The starting design is an antibody Fv modelled against a lysine- and arginine-rich face of its target, the protein with UniProt accession Q0ATU2. Every structure and outcome here is computed, and none rests on a binding measurement.

Target sequence: MLDKKARIRTSREYRNVFEKGKRLSGRFLIIYYVENALDNNRFGFITNKKIGMAVIRNRIKRQLRAIVREYQGQVKNKHDIVLVARAGIGKSSFEGMEKDYIAIMKKAGLFARNANKID

Starting design: VH: QVQLVQSGAEVKKPGASVKVSCKASGYTFTSYDINWVRQATGQGLEWMGWMNPDSGHTGYAQKFQGRVTMTRNTSISTAYMELSSLRSEDTAVYYCARDLGYDSGEFYFDYWGQGTTVTVSS VL: QSVLTQPPSVSAAPGQKVTISCSGSSSNIGSNYVSWYQQLPGTAPKLLIYDNNKRPSGIPDRFSGSKSGTSATLGITGLQTGDEADYYCGTWDSSLSAGYVFGGGTKLTVL

This is the structural model for those sequences.
């Protein structure tokens, strides 16, 4: 999965992103993002009760982690990024979440210009 | 069936502002971003920015930062582009266009408005 | 200024073939899919090719697209006088000022 260093872990770290970061909404996702003082990126994931029951929320969280892992080599370094699932995400497919993530990350300017060589 | 219908031609003086509207029909307005693209007479296409009608979030081309504001009214499925501090170089046809980025993960404009001519002259 | 370079003009006779090049960089064509737009005289642009080589419904198969490295190509076979238009490539640019970029445009004349 994501490396331990690539995870947002504490409430303080999450709060910093929400309070100081920029926000961008897609169809199924909202991202919050802020520069960090590290040499790497960190990712956080939030699903709330409006998404559905715990088994559904856990499935969505696993799918989002898989998407982030697949594209993490393309993300500009030094950012803390929190993905928040929107209420309608339960109606999406894995491919739909993936395409939404790609679009949001491009519009946020978070994909690196030289990441095109990573498959 | 998808249509983007823009407001009529405008003539403005330098220093003024212009607000162009783009009314969408034939699809769920809040599902796709609206982009604005301009074209000066005899010149190429110039991208100005995108606007998300659901959230109201925007991303502007650096050239227009501080002068452009893109907004919407979801109750009438209408997007707006306002350009301030107009100069003669802003004389152009202004287009709205729908992007399918959230469906595809790639950006392209599948439907375009008919264009709005803005003339800036003394 | 756009970093996508197109020839300013191309021409050929009816029935012939032409190609229109679009040259970019690793931050745009090298990292993102390319689209092509046709602009007939006095009209708004129309999507012609998306995802490098796919045609929207209603676009005939004599229009084709390809991408190699940091370059893209629009191909038009069986030229008709109605193909006389300006053609633009476009793609996302992932550089420091992320945004959409167009090529400078190519005027096609059918002689």
């Amino acid at each position: 999965m994501l490396d331990k260093k690539a995870r947002i872990r504490t409430s303080r770290e999450y709060r910093n992103v929400f309070e100081k970061g920029k926000r961008l909404s897609g169809r199924f996702l909202i991202i919050y993002y802020v520069e960090n003082a590290l040499d790497n990126n960190r990712f956080g994931f939030i699903t709330n009760k409006k998404i559905g029951m715990a088994v559904i929320r856990n499935r969505i969280k696993r799918q989002l982690r898989a998407i982030v892992r697949e594209y993490q080599g393309q993300v500009k370094n030094k950012h803390d990024i929190v993905l928040v699932a929107r209420a309608g995400i339960g109606k999406s497919s894995f491919e739909g979440m993936e395409k939404d993530y790609i679009a949001i990350m491009k519009k946020a300017g978070l994909f690196a210009r030289n990441a095109n060589k990573i498959d | 069936q998808v249509q983007l219908v823009q407001s009529g031609a405008e003539v403005k003086k330098p220093g003024a502002s212009v607000k162009v509207s783009c009314k969408a029909s034939g699809y769920t307005f809040t599902s796709y971003d609206i982009n604005w693209v301009r074209q000066a007479t005899g010149q190429g296409l110039e991208w100005m920015g995108w606007m998300n009608p659901d959230s109201g979030h925007t991303g502007y081309a650096q050239k227009f930062q501080g002068r452009v504001t893109m907004t919407r009214n979801t109750s009438i499925s209408t997007a707006y582009m306002e350009l301030s501090s107009l100069r003669s170089e802003d004389t152009a046809v202004y287009y709205c266009a729908r992007d399918l980025g959230y469906d595809s993960g790639e950006f392209y404009f599948d439907y375009w408005g008919q264009g709005t001519t803005v003339t800036v002259s003394s | 200024q756009s970093v996508l370079t197109q020839p300013p003009s191309v021409s050929a006779a009816p029935g012939q073939k032409v190609t229109i090049s679009c040259s970019g960089s690793s931050s745009n064509i090298g990292s993102n899919y390319v689209s092509w737009y046709q602009q007939l005289p006095g009209t708004a642009p129309k999507l012609l090719i998306y995802d490098n080589n796919k045609r929207p419904s209603g676009i005939p198969d004599r229009f084709s697209g390809s991408k190699s490295g940091t370059s893209a190509t629009l191909g038009i076979t069986g030229l008709q006088t109605g193909d006389e238009a300006d053609y633009y490539c476009g793609t996302w640019d992932s550089s420091l000022s992320a945004g959409y970029v167009f090529g400078g445009g190519t005027k096609l004349t059918v002689l």

Numbering is sequential along each chain. H: and L: mark the heavy and light chains, and target residues have no prefix.

On a target helix, Lys107 forms salt bridges with H:Asp33 and H:Asp99, and Lys106 with H:Glu106, while H:Phe107 and L:Trp92 lie against both lysines. CDR-H2 runs beside the Arg23–Ser25 strand. Each variant is built on the reference, the best design so far, and compared with it.

## Variant 1

H:His57 rests against Arg23 and Leu24, and H:Tyr102 against Gly26, Arg27 and Ala103. What follows from changing H:histidine 57 to aspartate and H:tyrosine 102 to phenylalanine?

Predicted binding is greatly reduced. The complex cannot be modelled reliably, so contacts cannot explain the loss.

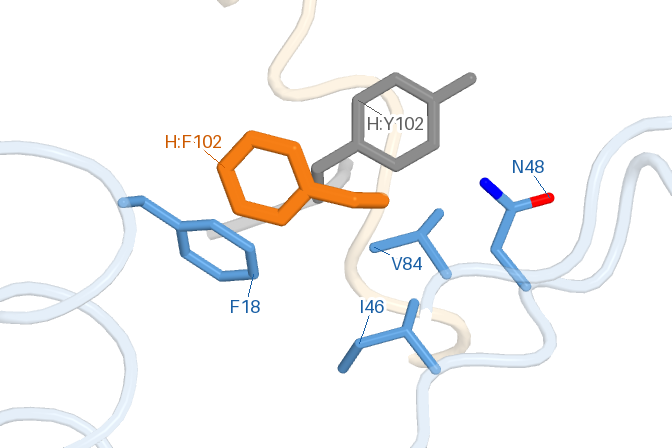
H:tyrosine 102 (gray) to phenylalanine (orange), with the reference overlaid on the new pose near target Phe18, Ile46, Asn48 and Val84 (blue). Dashes in these pictures mark polar contacts in a single prediction; the text counts only contacts that most of the models share.

## Variant 2

The backbone of H:Ser31 hydrogen-bonds to Arg27. What if H:serine 31 to asparagine accompanies H:histidine 57 to aspartate, beside Arg23 and Leu24?

Predicted binding is improved, and this becomes the reference. H:Asn31 keeps the backbone bond. H:Asp57 still contacts Leu24, and adds a salt bridge to Arg23 and a hydrogen bond to the Ser25 backbone. Charge pairing probably helps, though neither change is isolated. Suspicion for variant 1 now falls on removing the hydroxyl of H:Tyr102.

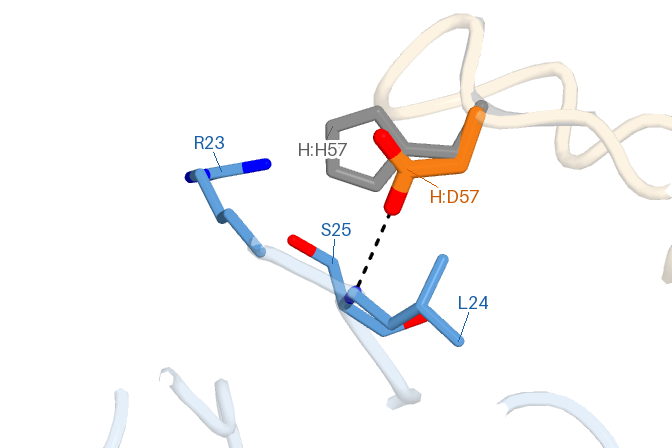
H:histidine 57 to aspartate, with Arg23, Leu24 and Ser25.

## Variant 3

In CDR-H3, H:Leu100 makes no lasting target contact. Does changing H:leucine 100 to valine matter?

It improves predicted binding and is carried forward. Valine makes no lasting contact either, and L:Ser31 loses its packing against Asn114, so contacts do not explain the gain. A smaller side chain may suit the loop's shape.

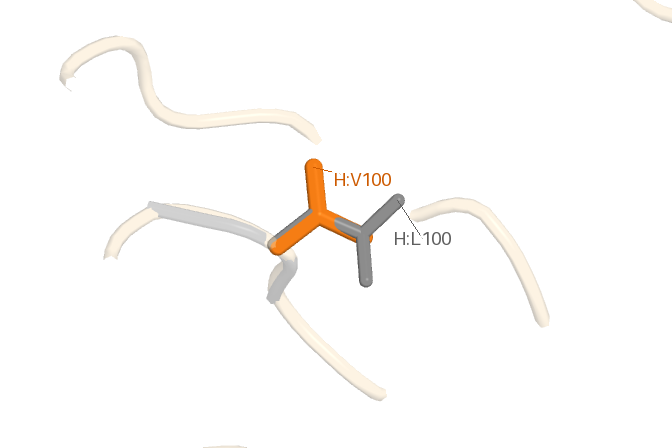
H:leucine 100 to valine, with no target residue near enough to draw.

## Variant 4

H:Glu106 pairs with Lys106 and hydrogen-bonds to Asn116, while L:Ser31 hydrogen-bonds to Asn114. How do H:glutamate 106 to threonine and L:serine 31 to tyrosine fare?

Predicted binding is essentially unchanged, so the reference stays. H:Thr106 loses both contacts, H:Phe107 loses some packing, and H:Asn31 releases Arg27. However, L:Tyr31 bonds to Gln74 and lies against it, Phe111 and Arg113, and other light-chain contacts form. Gains and losses may cancel.

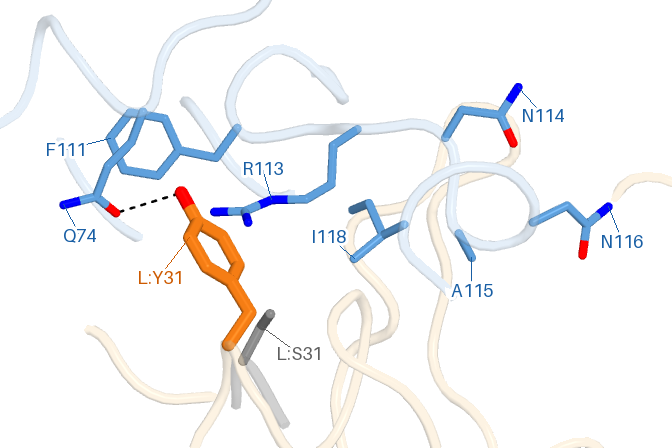
L:serine 31 to tyrosine, near Gln74, Phe111, Arg113 and Asn114.

## Variant 5

H:Asn31 bonds to Arg27, H:Asn52 to the Ser25 backbone, and L:Ser31 to Asn114. What comes of H:asparagine 31 to serine, H:asparagine 52 to threonine and L:serine 31 to tyrosine?

Together they reduce predicted binding. H:Ser31 keeps its bond and L:Tyr31 sits as in variant 4, but H:Thr52 only grazes Ser25 and Lys107. The H:Asp99 salt bridge to Lys107 disappears, although H:Tyr102 gains bonds to Ser25 and Lys107. Threonine may be too short to replace asparagine's amide.

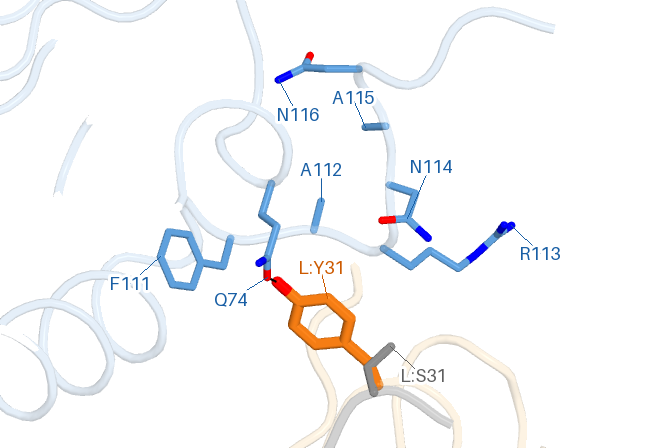
L:serine 31 to tyrosine, with Gln74, Phe111, Arg113 and their neighbours.

## Variant 6

H:Asn31 bonds to Arg27, whereas H:Val100 and H:Tyr108 have no stable target partner. What about H:asparagine 31 to serine, H:valine 100 to leucine and H:tyrosine 108 to tryptophan?

Predicted binding is slightly reduced, with the same contacts as before. Undoing variant 3 could account for this, leaving the tryptophan's effect unclear.

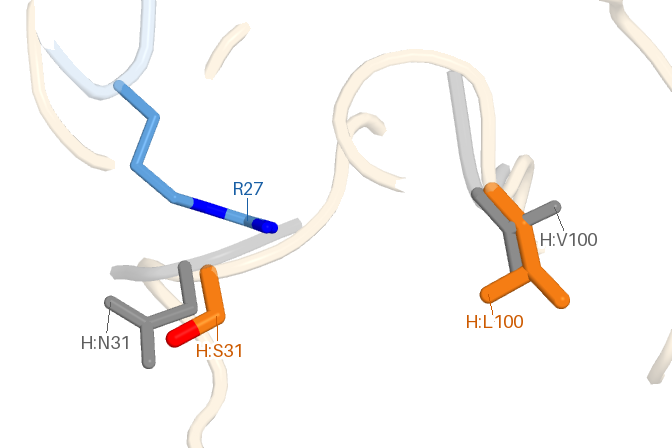
H:asparagine 31 to serine and H:valine 100 to leucine, with Arg27.

## Variant 7

In CDR-H2, H:Ser55 brushes Arg23 and Ser25. What happens when H:serine 55 to tyrosine joins H:asparagine 31 to serine and H:valine 100 to leucine?

Predicted binding is sharply reduced, and no dependable pose emerges. The latter two changes appeared in variant 6 with little loss, so the ring may be crowding the loop against the target strand.

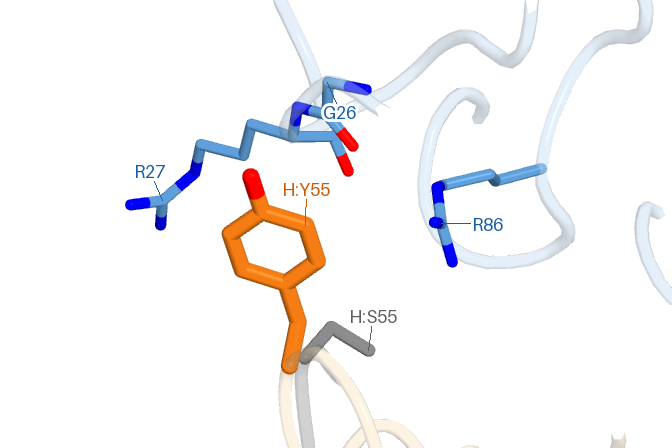
H:serine 55 to tyrosine, with the reference overlaid on the new pose near Gly26, Arg27 and Arg86.

## Variant 8

H:Asn52 bonds to the Ser25 backbone. How does H:asparagine 52 to histidine do alongside H:asparagine 31 to serine and H:valine 100 to leucine?

The reduction in predicted binding is large, and the antibody's placement is uncertain. Read with variants 5 and 6, this suggests that the site needs asparagine's particular size and hydrogen-bonding geometry.

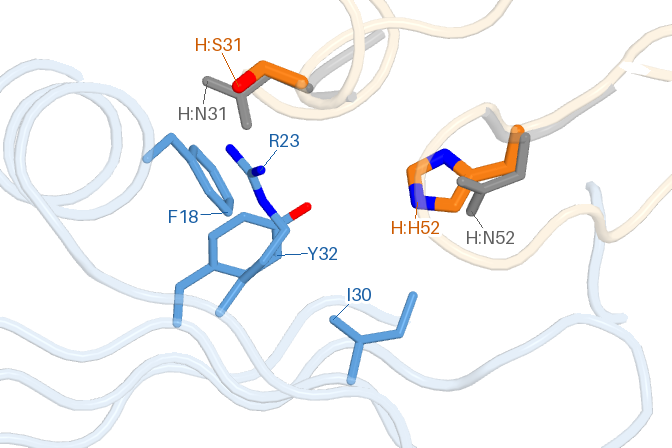
H:asparagine 31 to serine and H:asparagine 52 to histidine, with the reference overlaid on the new pose near Phe18, Arg23, Ile30 and Tyr32.

## Variant 9

H:Asn31 holds Arg27 through its backbone, and H:Val100 has no lasting contact. What do H:asparagine 31 to glycine and H:valine 100 to serine bring?

Predicted binding is slightly improved, making this the reference. Glycine keeps the Arg27 bond, which needs no side chain. H:Ser100 finds no stable target partner, but the H:Asp103 backbone gains a hydrogen bond to Lys99. Smaller residues may let CDR-H3 settle against the helix.

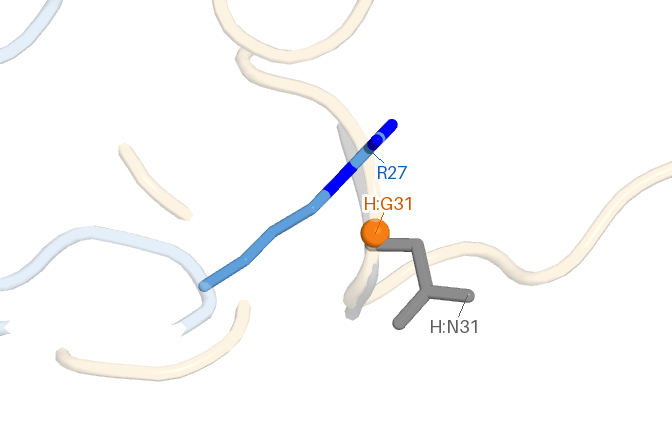
H:asparagine 31 to glycine, beside Arg27.

## Variant 10

H:Gly31 bonds to Arg27, while H:Gly59 and H:Ser100 lack persistent target contacts. What results from H:glycine 31 to serine, H:glycine 59 to threonine and H:serine 100 to leucine?

Predicted binding is reduced. The Arg27 bond survives and H:Thr59 skims Lys107, but H:Asp103 loses Lys99. Restoring the starting residues at H:31 and H:100 may be enough to explain this.

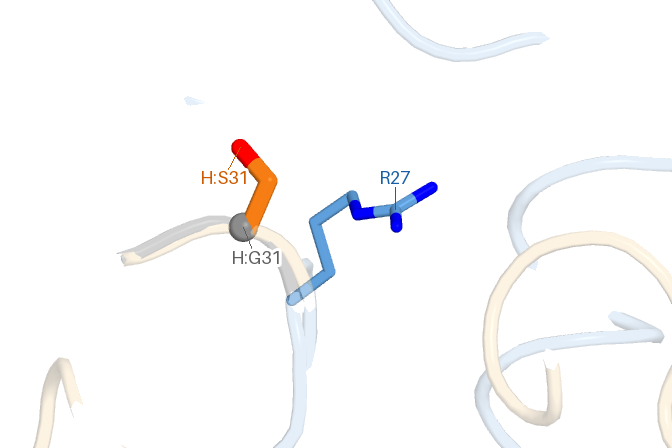
H:glycine 31 to serine, beside Arg27.

## Variant 11

In CDR-L3, L:Ser94 lightly contacts Lys76, Phe111 and Ala112. What if L:serine 94 to threonine comes with H:glycine 31 to serine and H:serine 100 to leucine?

The combination reduces predicted binding. L:Thr94 gains a hydrogen bond to the Ala112 backbone, but the Lys99 bond goes again. The heavy-chain reversions probably outweigh any local benefit.

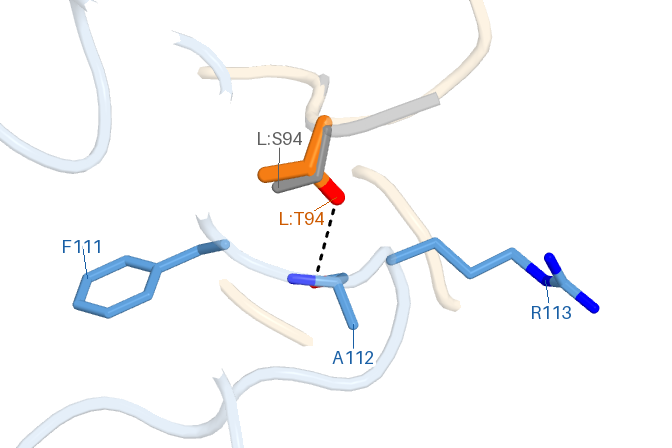
L:serine 94 to threonine, with Phe111, Ala112 and Arg113.

## Variant 12

H:Gly31 bonds to Arg27 and L:Asn32 to Lys106, while L:Leu96 has no lasting contact. How do H:glycine 31 to serine, L:asparagine 32 to aspartate and L:leucine 96 to tyrosine fare?

A slight reduction in predicted binding follows. H:Ser31 keeps its bond, L:Asp32 forms a salt bridge with Lys106, and L:Tyr96 grazes Lys76. These contacts do not explain the loss, though a lysine already paired with H:Glu106 may gain little from another acid.

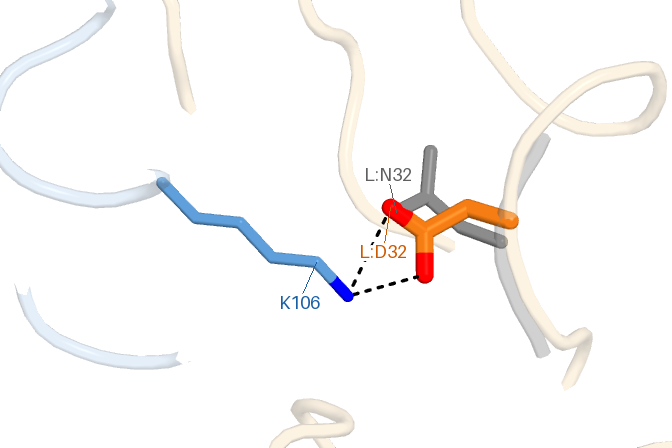
L:asparagine 32 to aspartate, beside Lys106.

## Variant 13

H:Ser55 sits at the edge of Arg23 and Ser25. What is the effect of H:serine 55 to threonine with H:glycine 31 to serine and H:serine 100 to leucine?

Predicted binding is reduced. Threonine makes the same faint contacts, and the Lys99 bond is lost. That bond survives in variant 12, which has H:Ser31 but retains H:Ser100, so leucine is the likelier cause.

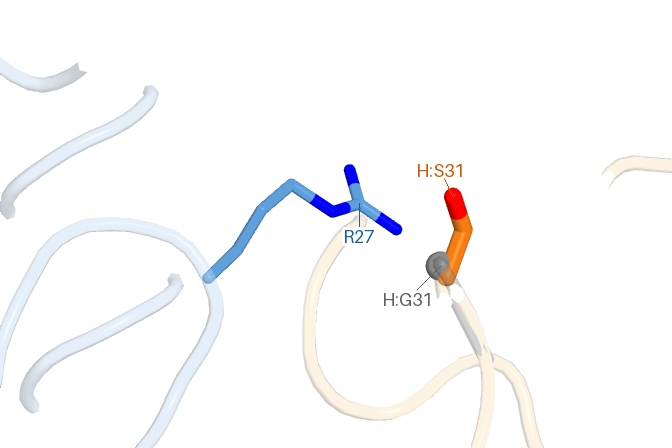
H:glycine 31 to serine, shown with Arg27.

## Variant 14

H:Ser55 brushes the strand, H:Asp57 engages Arg23, Leu24 and Ser25, and L:Trp92 lies against Lys106 and Lys107. What follows from H:serine 55 to tryptophan, H:aspartate 57 to valine and L:tryptophan 92 to glutamate?

Predicted binding is greatly reduced, with no trustworthy pose to inspect. Added bulk, a lost salt bridge and lost aromatic packing are all plausible causes that cannot be separated here.

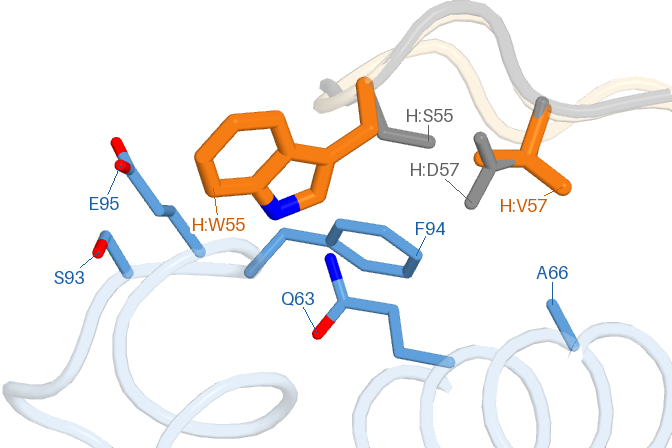
H:serine 55 to tryptophan and H:aspartate 57 to valine, with the reference overlaid on the new pose near Gln63, Ala66 and Phe94.

## What the predictions favor

The best design is variant 9, with predicted binding greatly improved over the start and a confidently modelled interface. Its net changes are H:serine 31 to glycine, H:histidine 57 to aspartate and H:leucine 100 to serine.

Final design: VH: QVQLVQSGAEVKKPGASVKVSCKASGYTFTGYDINWVRQATGQGLEWMGWMNPDSGDTGYAQKFQGRVTMTRNTSISTAYMELSSLRSEDTAVYYCARDSGYDSGEFYFDYWGQGTTVTVSS VL: QSVLTQPPSVSAAPGQKVTISCSGSSSNIGSNYVSWYQQLPGTAPKLLIYDNNKRPSGIPDRFSGSKSGTSATLGITGLQTGDEADYYCGTWDSSLSAGYVFGGGTKLTVL

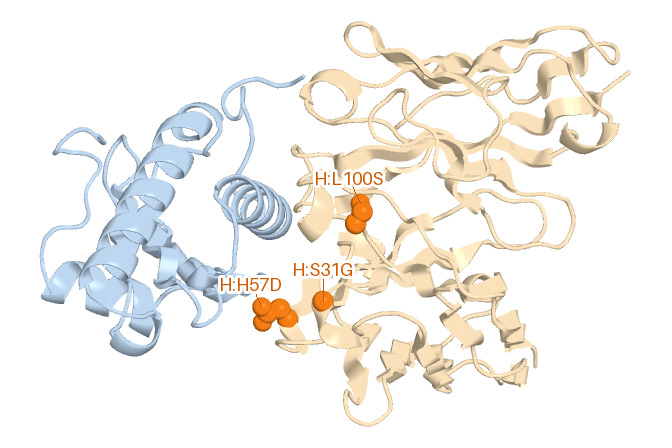
The final complex, with the target pale blue, the binder pale orange and side chains that differ from the start as orange spheres.

The predictions favor acids facing the target's basic residues: H:Asp33 and H:Asp99 at Lys107, H:Glu106 at Lys106, H:Asp103 at Arg27, H:Asp54 at Arg86 and H:Asp57 at Arg23. Aromatic rings supply the packing, with H:Trp50, H:Phe107 and L:Trp92 around the helix lysines and H:Tyr102 against Gly26, Arg27 and Ala103. Many of these positions are never varied, so their roles are inferred from contacts alone.

The models also prefer asparagine at H:52 to bond with the strand, and small residues at H:55 and H:100. Glycine suffices at H:31, where the backbone makes the contact. Though mostly drawn from combined changes, the predictions argue against leucine at H:100, large rings at H:55, phenylalanine at H:102, and giving up H:Asn52, H:Asp57 or L:Trp92.